# Editing an antibody Fv against a DUF732 domain-containing protein

The target, a DUF732 domain-containing protein from Kibdelosporangium phytohabitans: MLGGGGIANASSQLEATISPATDVIQQDDGQLDPRIEKILNHNETVAAHVAYKAGEASACDFLKKKYGTLAKAACKKLYEAAAVLKDAPAKNQCLRGSSTSHEPYVKFQYVQCK

The starting Fv, numbered sequentially along each chain: VH: QVQLVQSGAEVKKPGSSVKVSCKASGYNFTDDFFHWVRQAPGQGLEWMGWIYFELNVVQYNEKFKGRVTITADKSTSTAYMELSSLRSEDTAVYYCARQKGEEYYWGQGTTVTVSS VL: DIQMTQSPSSLSASVGDRVTITCKASQNIDNYLAWYQQKPGKAPKSLISSASTLESGVPSRFSGSGSGTDFTLTISSLQPEDFATYFCQQYFIAPRTFGQGTKVEIK

The predicted pose of the binder on its target:
Amino acid sequence: MLGGGGIANASSQLEATISPATDVIQQDDGQLDPRIEKILNHNETVAAHVAYKAGEASACDFLKKKYGTLAKAACKKLYEAAAVLKDAPAKNQCLRGSSTSHEPYVKFQYVQCK
Amino acid sequence: QVQLVQSGAEVKKPGSSVKVSCKASGYNFTDDFFHWVRQAPGQGLEWMGWIYFELNVVQYNEKFKGRVTITADKSTSTAYMELSSLRSEDTAVYYCARQKGEEYYWGQGTTVTVSS
Amino acid sequence: DIQMTQSPSSLSASVGDRVTITCKASQNIDNYLAWYQQKPGKAPKSLISSASTLESGVPSRFSGSGSGTDFTLTISSLQPEDFATYFCQQYFIAPRTFGQGTKVEIK
Repeated sequence: MLGGGGIANASSQLEATISPATDVIQQDDGQLDPRIEKILNHNETVAAHVAYKAGEASACDFLKKKYGTLAKAACKKLYEAAAVLKDAPAKNQCLRGSSTSHEPYVKFQYVQCK
Repeated sequence: QVQLVQSGAEVKKPGSSVKVSCKASGYNFTDDFFHWVRQAPGQGLEWMGWIYFELNVVQYNEKFKGRVTITADKSTSTAYMELSSLRSEDTAVYYCARQKGEEYYWGQGTTVTVSS
Repeated sequence: DIQMTQSPSSLSASVGDRVTITCKASQNIDNYLAWYQQKPGKAPKSLISSASTLESGVPSRFSGSGSGTDFTLTISSLQPEDFATYFCQQYFIAPRTFGQGTKVEIK
């Protein structure tokens, strides 16, 4: 509909990559799937919350722009994974997106901002 | 039931600003989005932006390069759109539309004419 | 920005005719497409969301279909009150953009 998308101006610039996959040795658990995470600042986290409230399309657009390869799942799955955004973030909360080994391949949670 | 009443028609000179209001009647506006859309004579619709009423979070169409400011006043249940540095091509009917969940309610439109 | 291109720009049809309007997006928008009806001098009216979901109070002669980039609005049996301009709009990626409109006139 006409709603949503309050986050396009916040920019879709970065995806977090902690290390190249070639740097990970098979000996450590999960090292074939290098840990990737990105934590939004508080203003971006408020924007994420609003995008979620605007609907699936807006949430998907925002999350794909902000999290890049972490947010590669189909929009419906990504929206379901981001259900924490149903609640507004507290003043010191920031949205963390981190890789997982199972669909939707990302987990979202509020963490304390730094 | 739910009504959106917009401010009256305006005639403006190039370089000036216009502020259009959109007053909502009814009950609580938690989770409501207010959109602004304009339509030049004989033309299609152009989305200008929206405001999420509860938190005053806005998104703008970049086309307007910071000339548009969207605000809201919770105490009067009124959304505002201000367009600055007016040009003749800003002559249009300006609509507000309230999004409540998946339902949309449109104001009657406000004609803004920009002429020398 | 995602461009929305409607076809045709205008058409003439008789009461009872089946009318088909198409809308093409410049890139994949999944099913995040809406259709609006606008009569002269009035605000737009929402008809369809999510490509195919009729809004409350919209007559069943209206239907929408499509996904990805190609979308269609169909009026199965045109009525006199259906004279209007019809717009598609994508709401997948900001800025939300509209097609240029299709004016439906009665012969």

Every structure and outcome here is a computed prediction, and none comes from an assay.

## 1. Heavy Val58

How would you characterise the impact of heavy valine 58 to histidine on the bound state?

Result: It is predicted to be destabilised, so the starting design remains the baseline. Val58, in CDR-H2, has no lasting target contact, yet the histidine variant cannot be placed reliably. The contacts do not explain why.

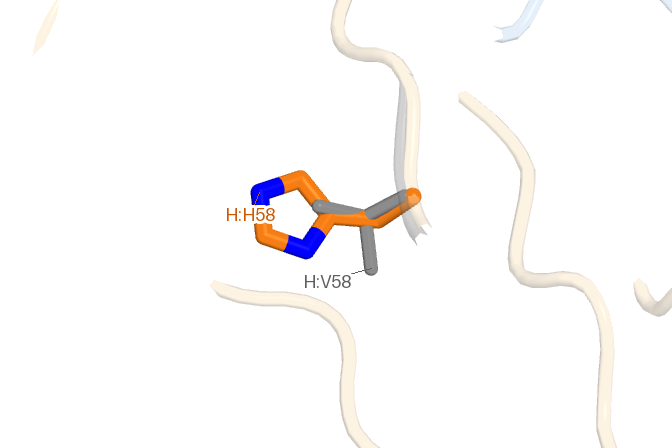
Heavy valine 58 (gray) to histidine (orange), overlaid on the earlier pose, with no target residue (blue in other close-ups) near enough to draw. Throughout, dashed lines are the polar contacts of just the one model drawn; the text counts only contacts that most of the models share.

## 2. Heavy Asp31

Is heavy aspartate 31 to tyrosine an upgrade?

Result: No, a large predicted downgrade. Asp31, in CDR-H1, forms a salt bridge with target Lys53. Tyrosine is bulky and neutral, so it cannot supply that charge pairing, and the variant finds no dependable binding position.

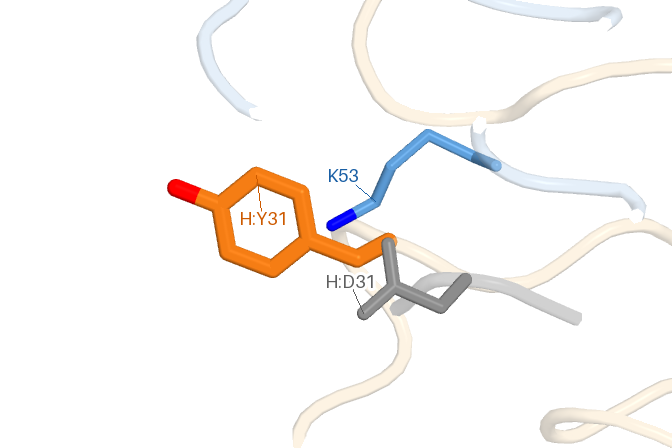
Heavy aspartate 31 to tyrosine, with target Lys53.

## 3. Heavy Asp31

Is the heavy aspartate 31 to glycine variant worth synthesizing for tighter binding?

Result: No, it is predicted to bind worse, and its placement is uncertain. Glycine adds no bulk but also removes the partner of target Lys53. With both a large and a tiny replacement losing, the negative charge probably matters.

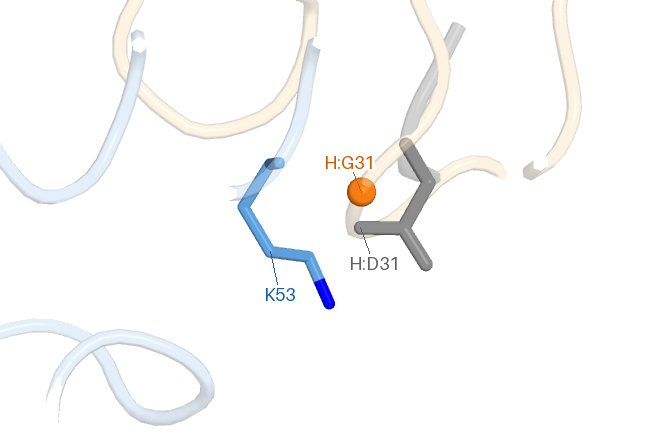
Heavy aspartate 31 to glycine, with target Lys53.

## 4. Heavy Trp50

What does heavy tryptophan 50 to serine do to the strength of the complex?

Result: It weakens the modelled complex greatly. Trp50, in CDR-H2, rests against target Val50, and with serine no reliable pose emerges. A small polar side chain presumably cannot replace the ring's broad nonpolar surface.

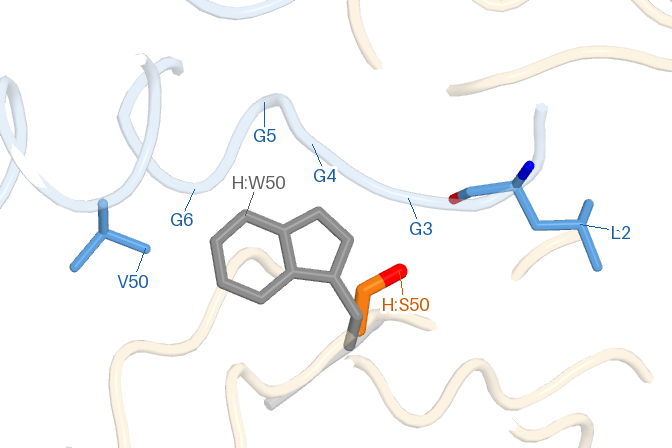
Heavy tryptophan 50 to serine, overlaid on the earlier pose, with target Leu2, Gly3 to Gly6 and Val50.

## 5. Light Tyr91

Is light tyrosine 91 to glutamate a gain or a loss for binding?

Result: Seemingly a heavy loss, as computed. Tyr91, in CDR-L3, lies against target Ala57, while the glutamate variant has no trustworthy placement. Trading a ring for a charge beside alanine's methyl group is probably costly.

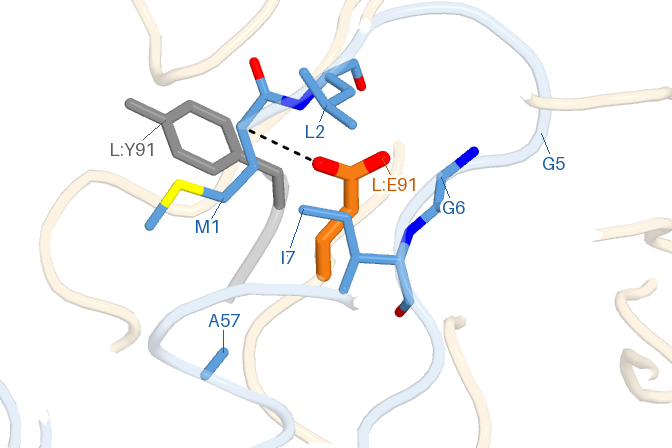
Light tyrosine 91 to glutamate, with target Ala57, Met1, Leu2, Gly5, Gly6 and Ile7.

## 6. Heavy Val57

What verdict would you give heavy valine 57 to tyrosine?

Result: Favourable; predicted binding goes up, and this variant becomes the baseline. Valine, in CDR-H2, reaches only target Val50, whereas tyrosine also covers Val46 and Ala47. Wider coverage of this nonpolar helical patch likely outweighs the contact lost between light Phe92 and target Cys75.

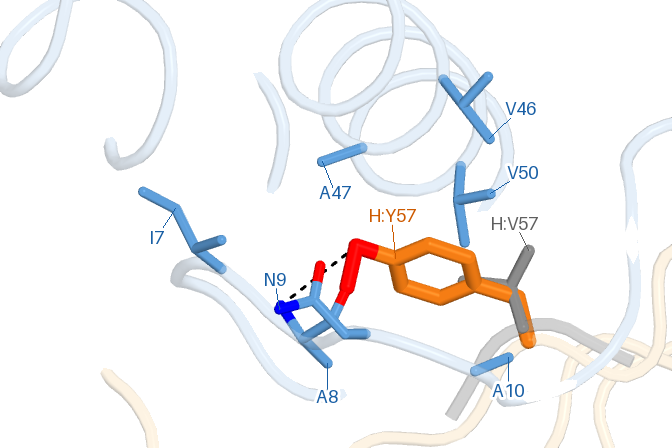
Heavy valine 57 to tyrosine, with target Val46, Ala47, Val50 and Ile7 to Ala10.

## 7. Light Ile93

How does light isoleucine 93 to threonine affect the bound state?

Result: It is predicted to be stabilised, and Thr93 joins heavy Tyr57 in the baseline. Isoleucine, in CDR-L3, only grazes target Asp61, but threonine hydrogen-bonds to it. A hydroxyl plausibly suits that carboxylate better than a hydrocarbon does.

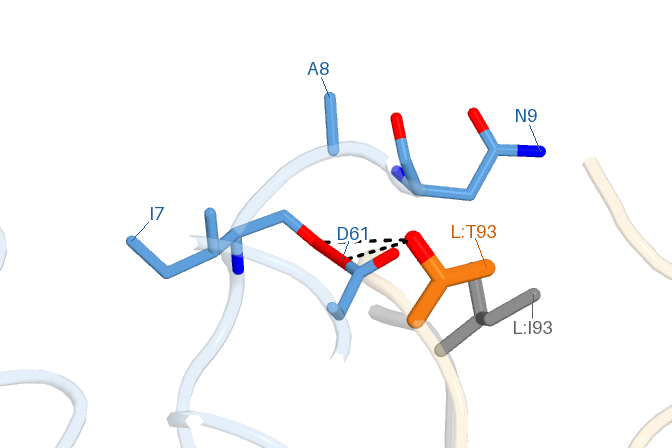
Light isoleucine 93 to threonine, with target Asp61 and Ile7 to Asn9.

## 8. Heavy Tyr52

Does heavy tyrosine 52 to tryptophan count as an upgrade?

Result: No, a steep predicted downgrade. Tyr52, in CDR-H2, sits against target Val50 and Lys53. Tryptophan keeps both and adds His49, while the backbone of light Ala94 gains a hydrogen bond to target Asp61. But the pose moves, suggesting that the larger ring disturbs the fit. Extra contacts need not make a better design.

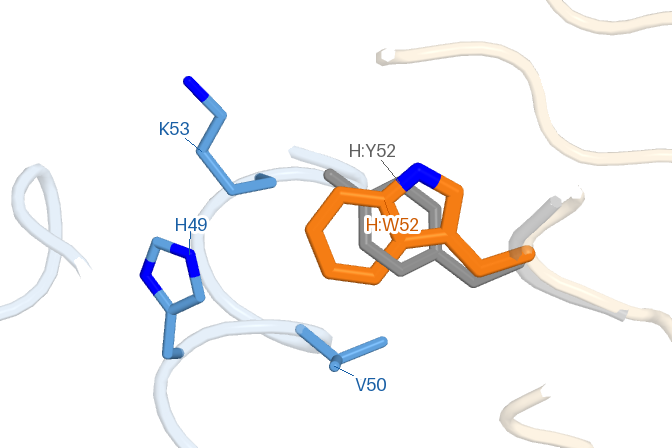
Heavy tyrosine 52 to tryptophan, the old binder overlaid on the new pose, with target His49, Val50 and Lys53.

## 9. Heavy Tyr52

If tighter binding is the goal, is heavy tyrosine 52 to phenylalanine worth making?

Result: Probably not; predicted binding looks unchanged, so tyrosine stays. Phenylalanine meets the same target Val50 and Lys53, despite some movement of the pose. The hydroxyl seems dispensable, and ring size more important.

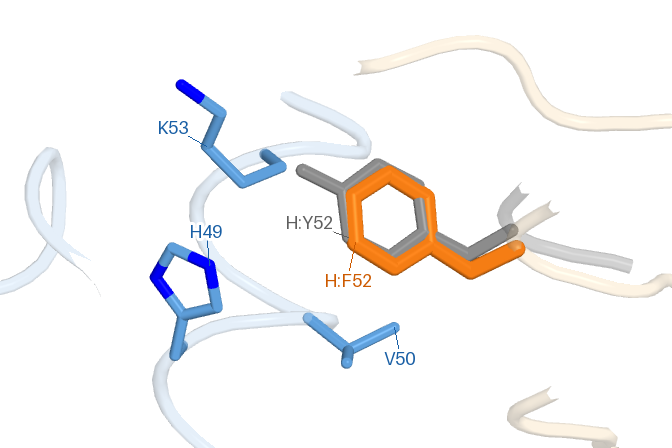
Heavy tyrosine 52 to phenylalanine, with target His49, Val50 and Lys53.

## 10. Heavy Glu102

What does heavy glutamate 102 to histidine do to the complex's strength?

Result: Nothing notable in the prediction, and glutamate is kept. Neither side chain at this CDR-H3 position holds a persistent target contact, which may be why losing the charge matters little.

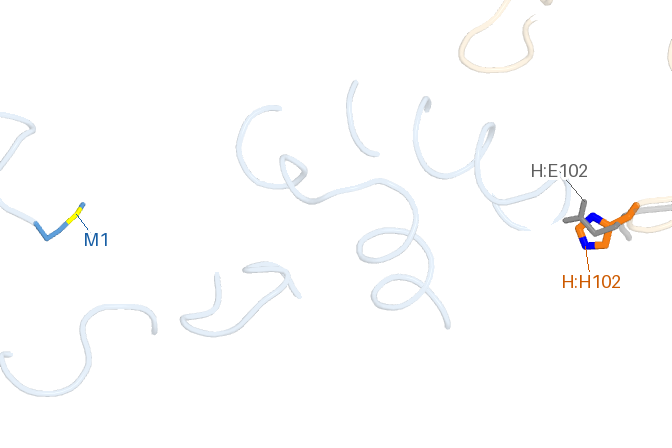
Heavy glutamate 102 to histidine, with target Met1.

## 11. Heavy Tyr57

Would you call heavy tyrosine 57 to leucine a gain or a loss?

Result: A large predicted loss. Tyrosine covers target Val46, Ala47 and Val50, whereas leucine merely brushes the two valines and the Fv adopts a different pose. Being nonpolar is apparently not enough: tyrosine's reach and flat face seem to serve this patch better than either valine or leucine.

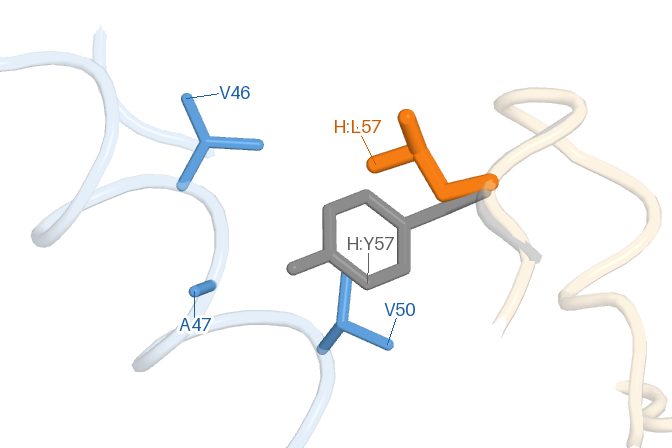
Heavy tyrosine 57 to leucine, with target Val46, Ala47 and Val50.

## 12. Heavy Phe33

What is your verdict on heavy phenylalanine 33 to valine?

Result: Unfavourable; predicted binding drops sharply. Phe33, in CDR-H1, nestles against target Val50, Lys53 and Ala54. Valine retains only Ala54 and the pose slips, probably because it is too short to span neighbouring helical turns.

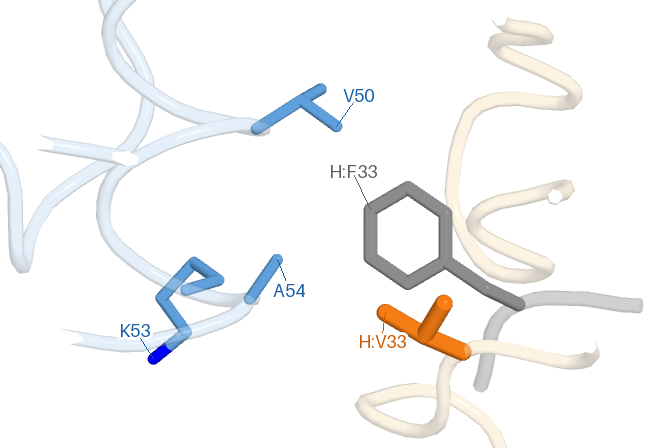
Heavy phenylalanine 33 to valine, with target Val50, Lys53 and Ala54.

## 13. Light Arg96

What impact does light arginine 96 to serine have on the bound state?

Result: It is strongly destabilised in the prediction. Neither residue at this CDR-L3 position engages the target consistently, so the contacts offer no explanation. Arginine might support the neighbouring loops, but that is conjecture.

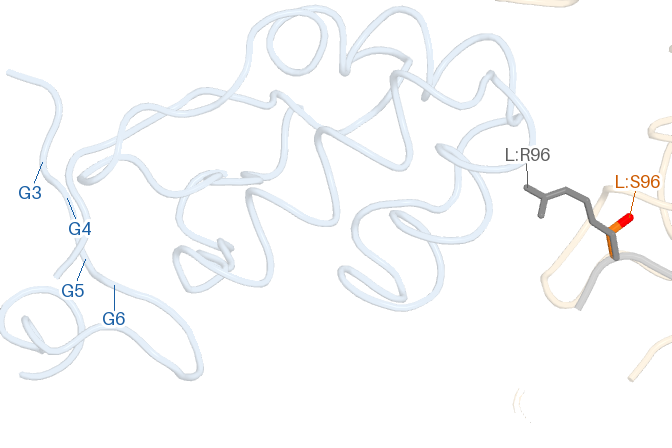
Light arginine 96 to serine, with target Gly3 to Gly6.

## 14. Heavy Tyr104

Is heavy tyrosine 104 to valine an upgrade?

Result: Yes, a predicted upgrade, and Val104 enters the baseline. Neither side chain at this CDR-H3 position has a lasting target contact. The pose adjusts, however, and light Phe92 comes to rest against target Asp61. The benefit may be indirect, with a smaller residue letting the Fv settle differently.

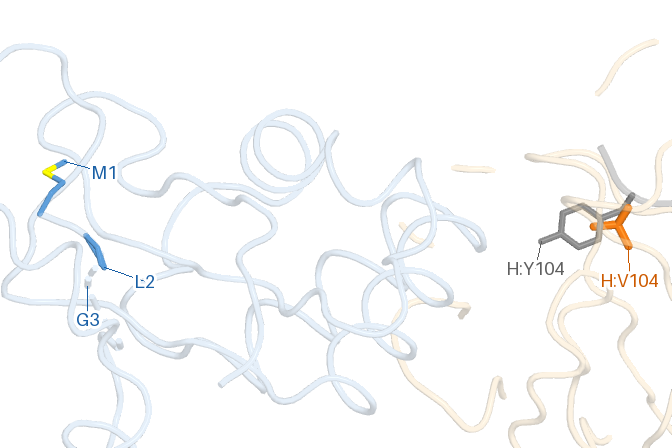
Heavy tyrosine 104 to valine, with target Met1, Leu2 and Gly3.

## 15. Light Tyr91

Does light tyrosine 91 to aspartate merit synthesis as a tighter binder?

Result: No, it is expected to bind far worse. Tyrosine leans on target Ala57, and aspartate, like glutamate, leaves the pose unresolved. Losing the ring, burying a charge or approaching acidic target Glu56 could each contribute; these variants do not separate them.

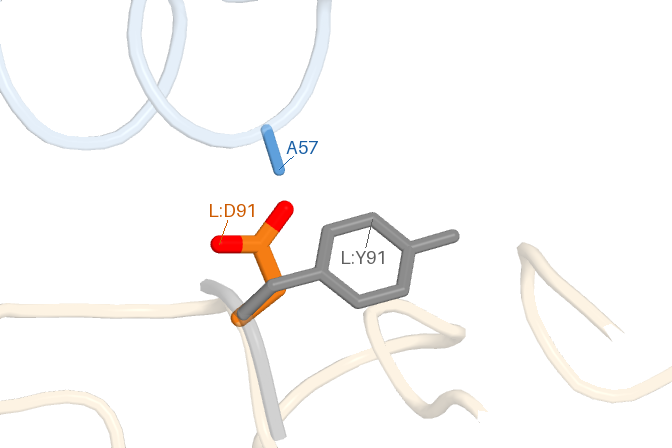
Light tyrosine 91 to aspartate, overlaid on the earlier pose, with target Ala57.

## 16. Light Asp30

How does light aspartate 30 to valine change the strength of the complex?

Result: Hardly at all, as modelled, so aspartate stays. Both residues at this CDR-L1 position only skim target Cys75. The pose moves, and light Thr93 gains nonpolar contact with target Asp61 while losing a hydrogen bond that the baseline makes to target Lys65. These changes may roughly cancel.

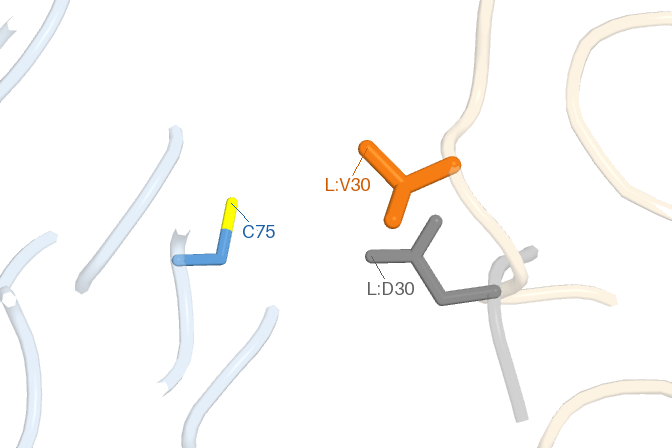
Light aspartate 30 to valine, with target Cys75.

## 17. Heavy Phe33

In your view, is heavy phenylalanine 33 to tryptophan a gain or a loss?

Result: Seemingly a major loss in predicted binding. Tryptophan keeps target Val50 and Ala54 but gives up Lys53. As the pose shifts, heavy Tyr52 also leaves Lys53, and light Phe92 leaves target Asp61. With valine apparently too small and tryptophan too large, this site seems sized for phenylalanine.

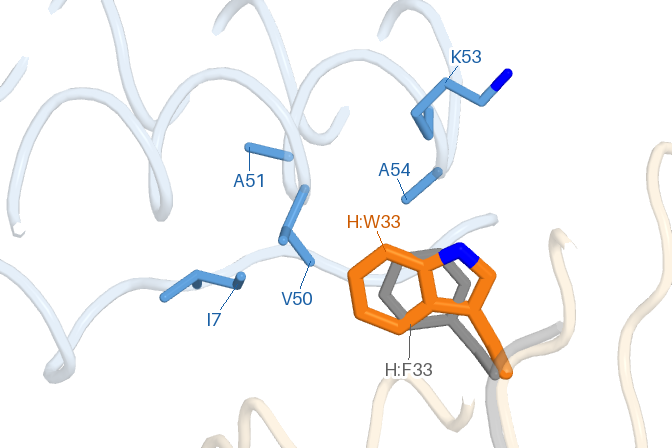
Heavy phenylalanine 33 to tryptophan, the old binder overlaid on the new pose, with target Ile7, Val50, Ala51, Lys53 and Ala54.

## 18. Heavy Trp50

How would you judge heavy tryptophan 50 to isoleucine for binding the target?

Result: Unfavourable; computed binding falls a long way. In this baseline Trp50 rests on target Ala54, while isoleucine keeps no stable contact. The pose moves, bringing heavy Gln59 against target Ile7 and parting light Phe92 from target Asp61. Since serine also loses, the large ring itself probably matters.

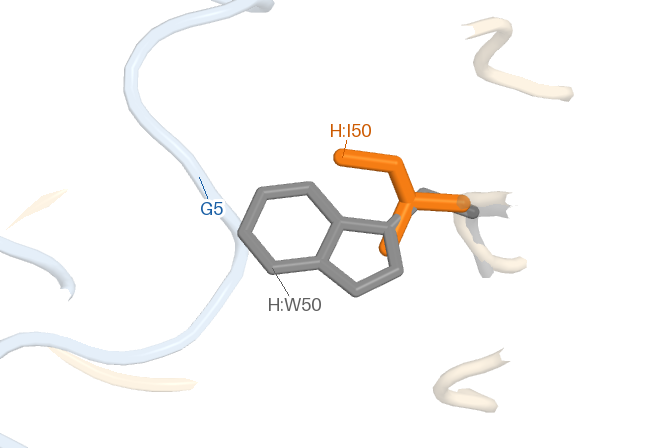
Heavy tryptophan 50 to isoleucine, the old binder overlaid on the new pose, with target Gly5.

## The final design and what the target wants

The best design overall is variant 14, which carries heavy valine 57 to tyrosine, light isoleucine 93 to threonine and heavy tyrosine 104 to valine. It is predicted to bind far better than the start, with a confidently modelled interface.

Its sequence: VH: QVQLVQSGAEVKKPGSSVKVSCKASGYNFTDDFFHWVRQAPGQGLEWMGWIYFELNYVQYNEKFKGRVTITADKSTSTAYMELSSLRSEDTAVYYCARQKGEEVYWGQGTTVTVSS VL: DIQMTQSPSSLSASVGDRVTITCKASQNIDNYLAWYQQKPGKAPKSLISSASTLESGVPSRFSGSGSGTDFTLTISSLQPEDFATYFCQQYFTAPRTFGQGTKVEIK

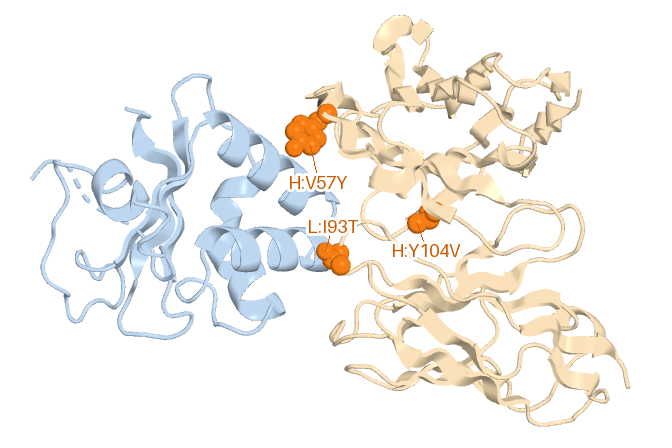
The final complex, with the target pale blue, the binder pale orange and side chains that differ from the start as orange spheres.

The predictions favour well-fitted aromatic rings along the target's helical surface: heavy Tyr57 over Val46, Ala47 and Val50; heavy Phe33 against Val50, Lys53 and Ala54; heavy Trp50 on Ala54; and light Tyr91 on Ala57. Heavy position 52 accepts tyrosine or phenylalanine against target Val50 and Lys53.

For the target's charged residues, they favour polar partners: acidic heavy Asp31 for Lys53, and the hydroxyl of light Thr93 for Asp61 and Lys65. The final model also has hydrogen bonds from light Tyr32 to target Glu56 and from heavy Gln99 to the backbone of target Ala54, though neither residue was varied.

The predictions argue against tryptophan at heavy 33 or 52, small or aliphatic replacements for the rings at heavy 33, 50 and 57, acids at light 91, and removing the charge at heavy 31. Heavy 102 and light 30 tolerate the edits tried. Residues without steady contacts still deserve care, since the predictions prefer keeping heavy Val58 and light Arg96, and favour valine over tyrosine at heavy 104.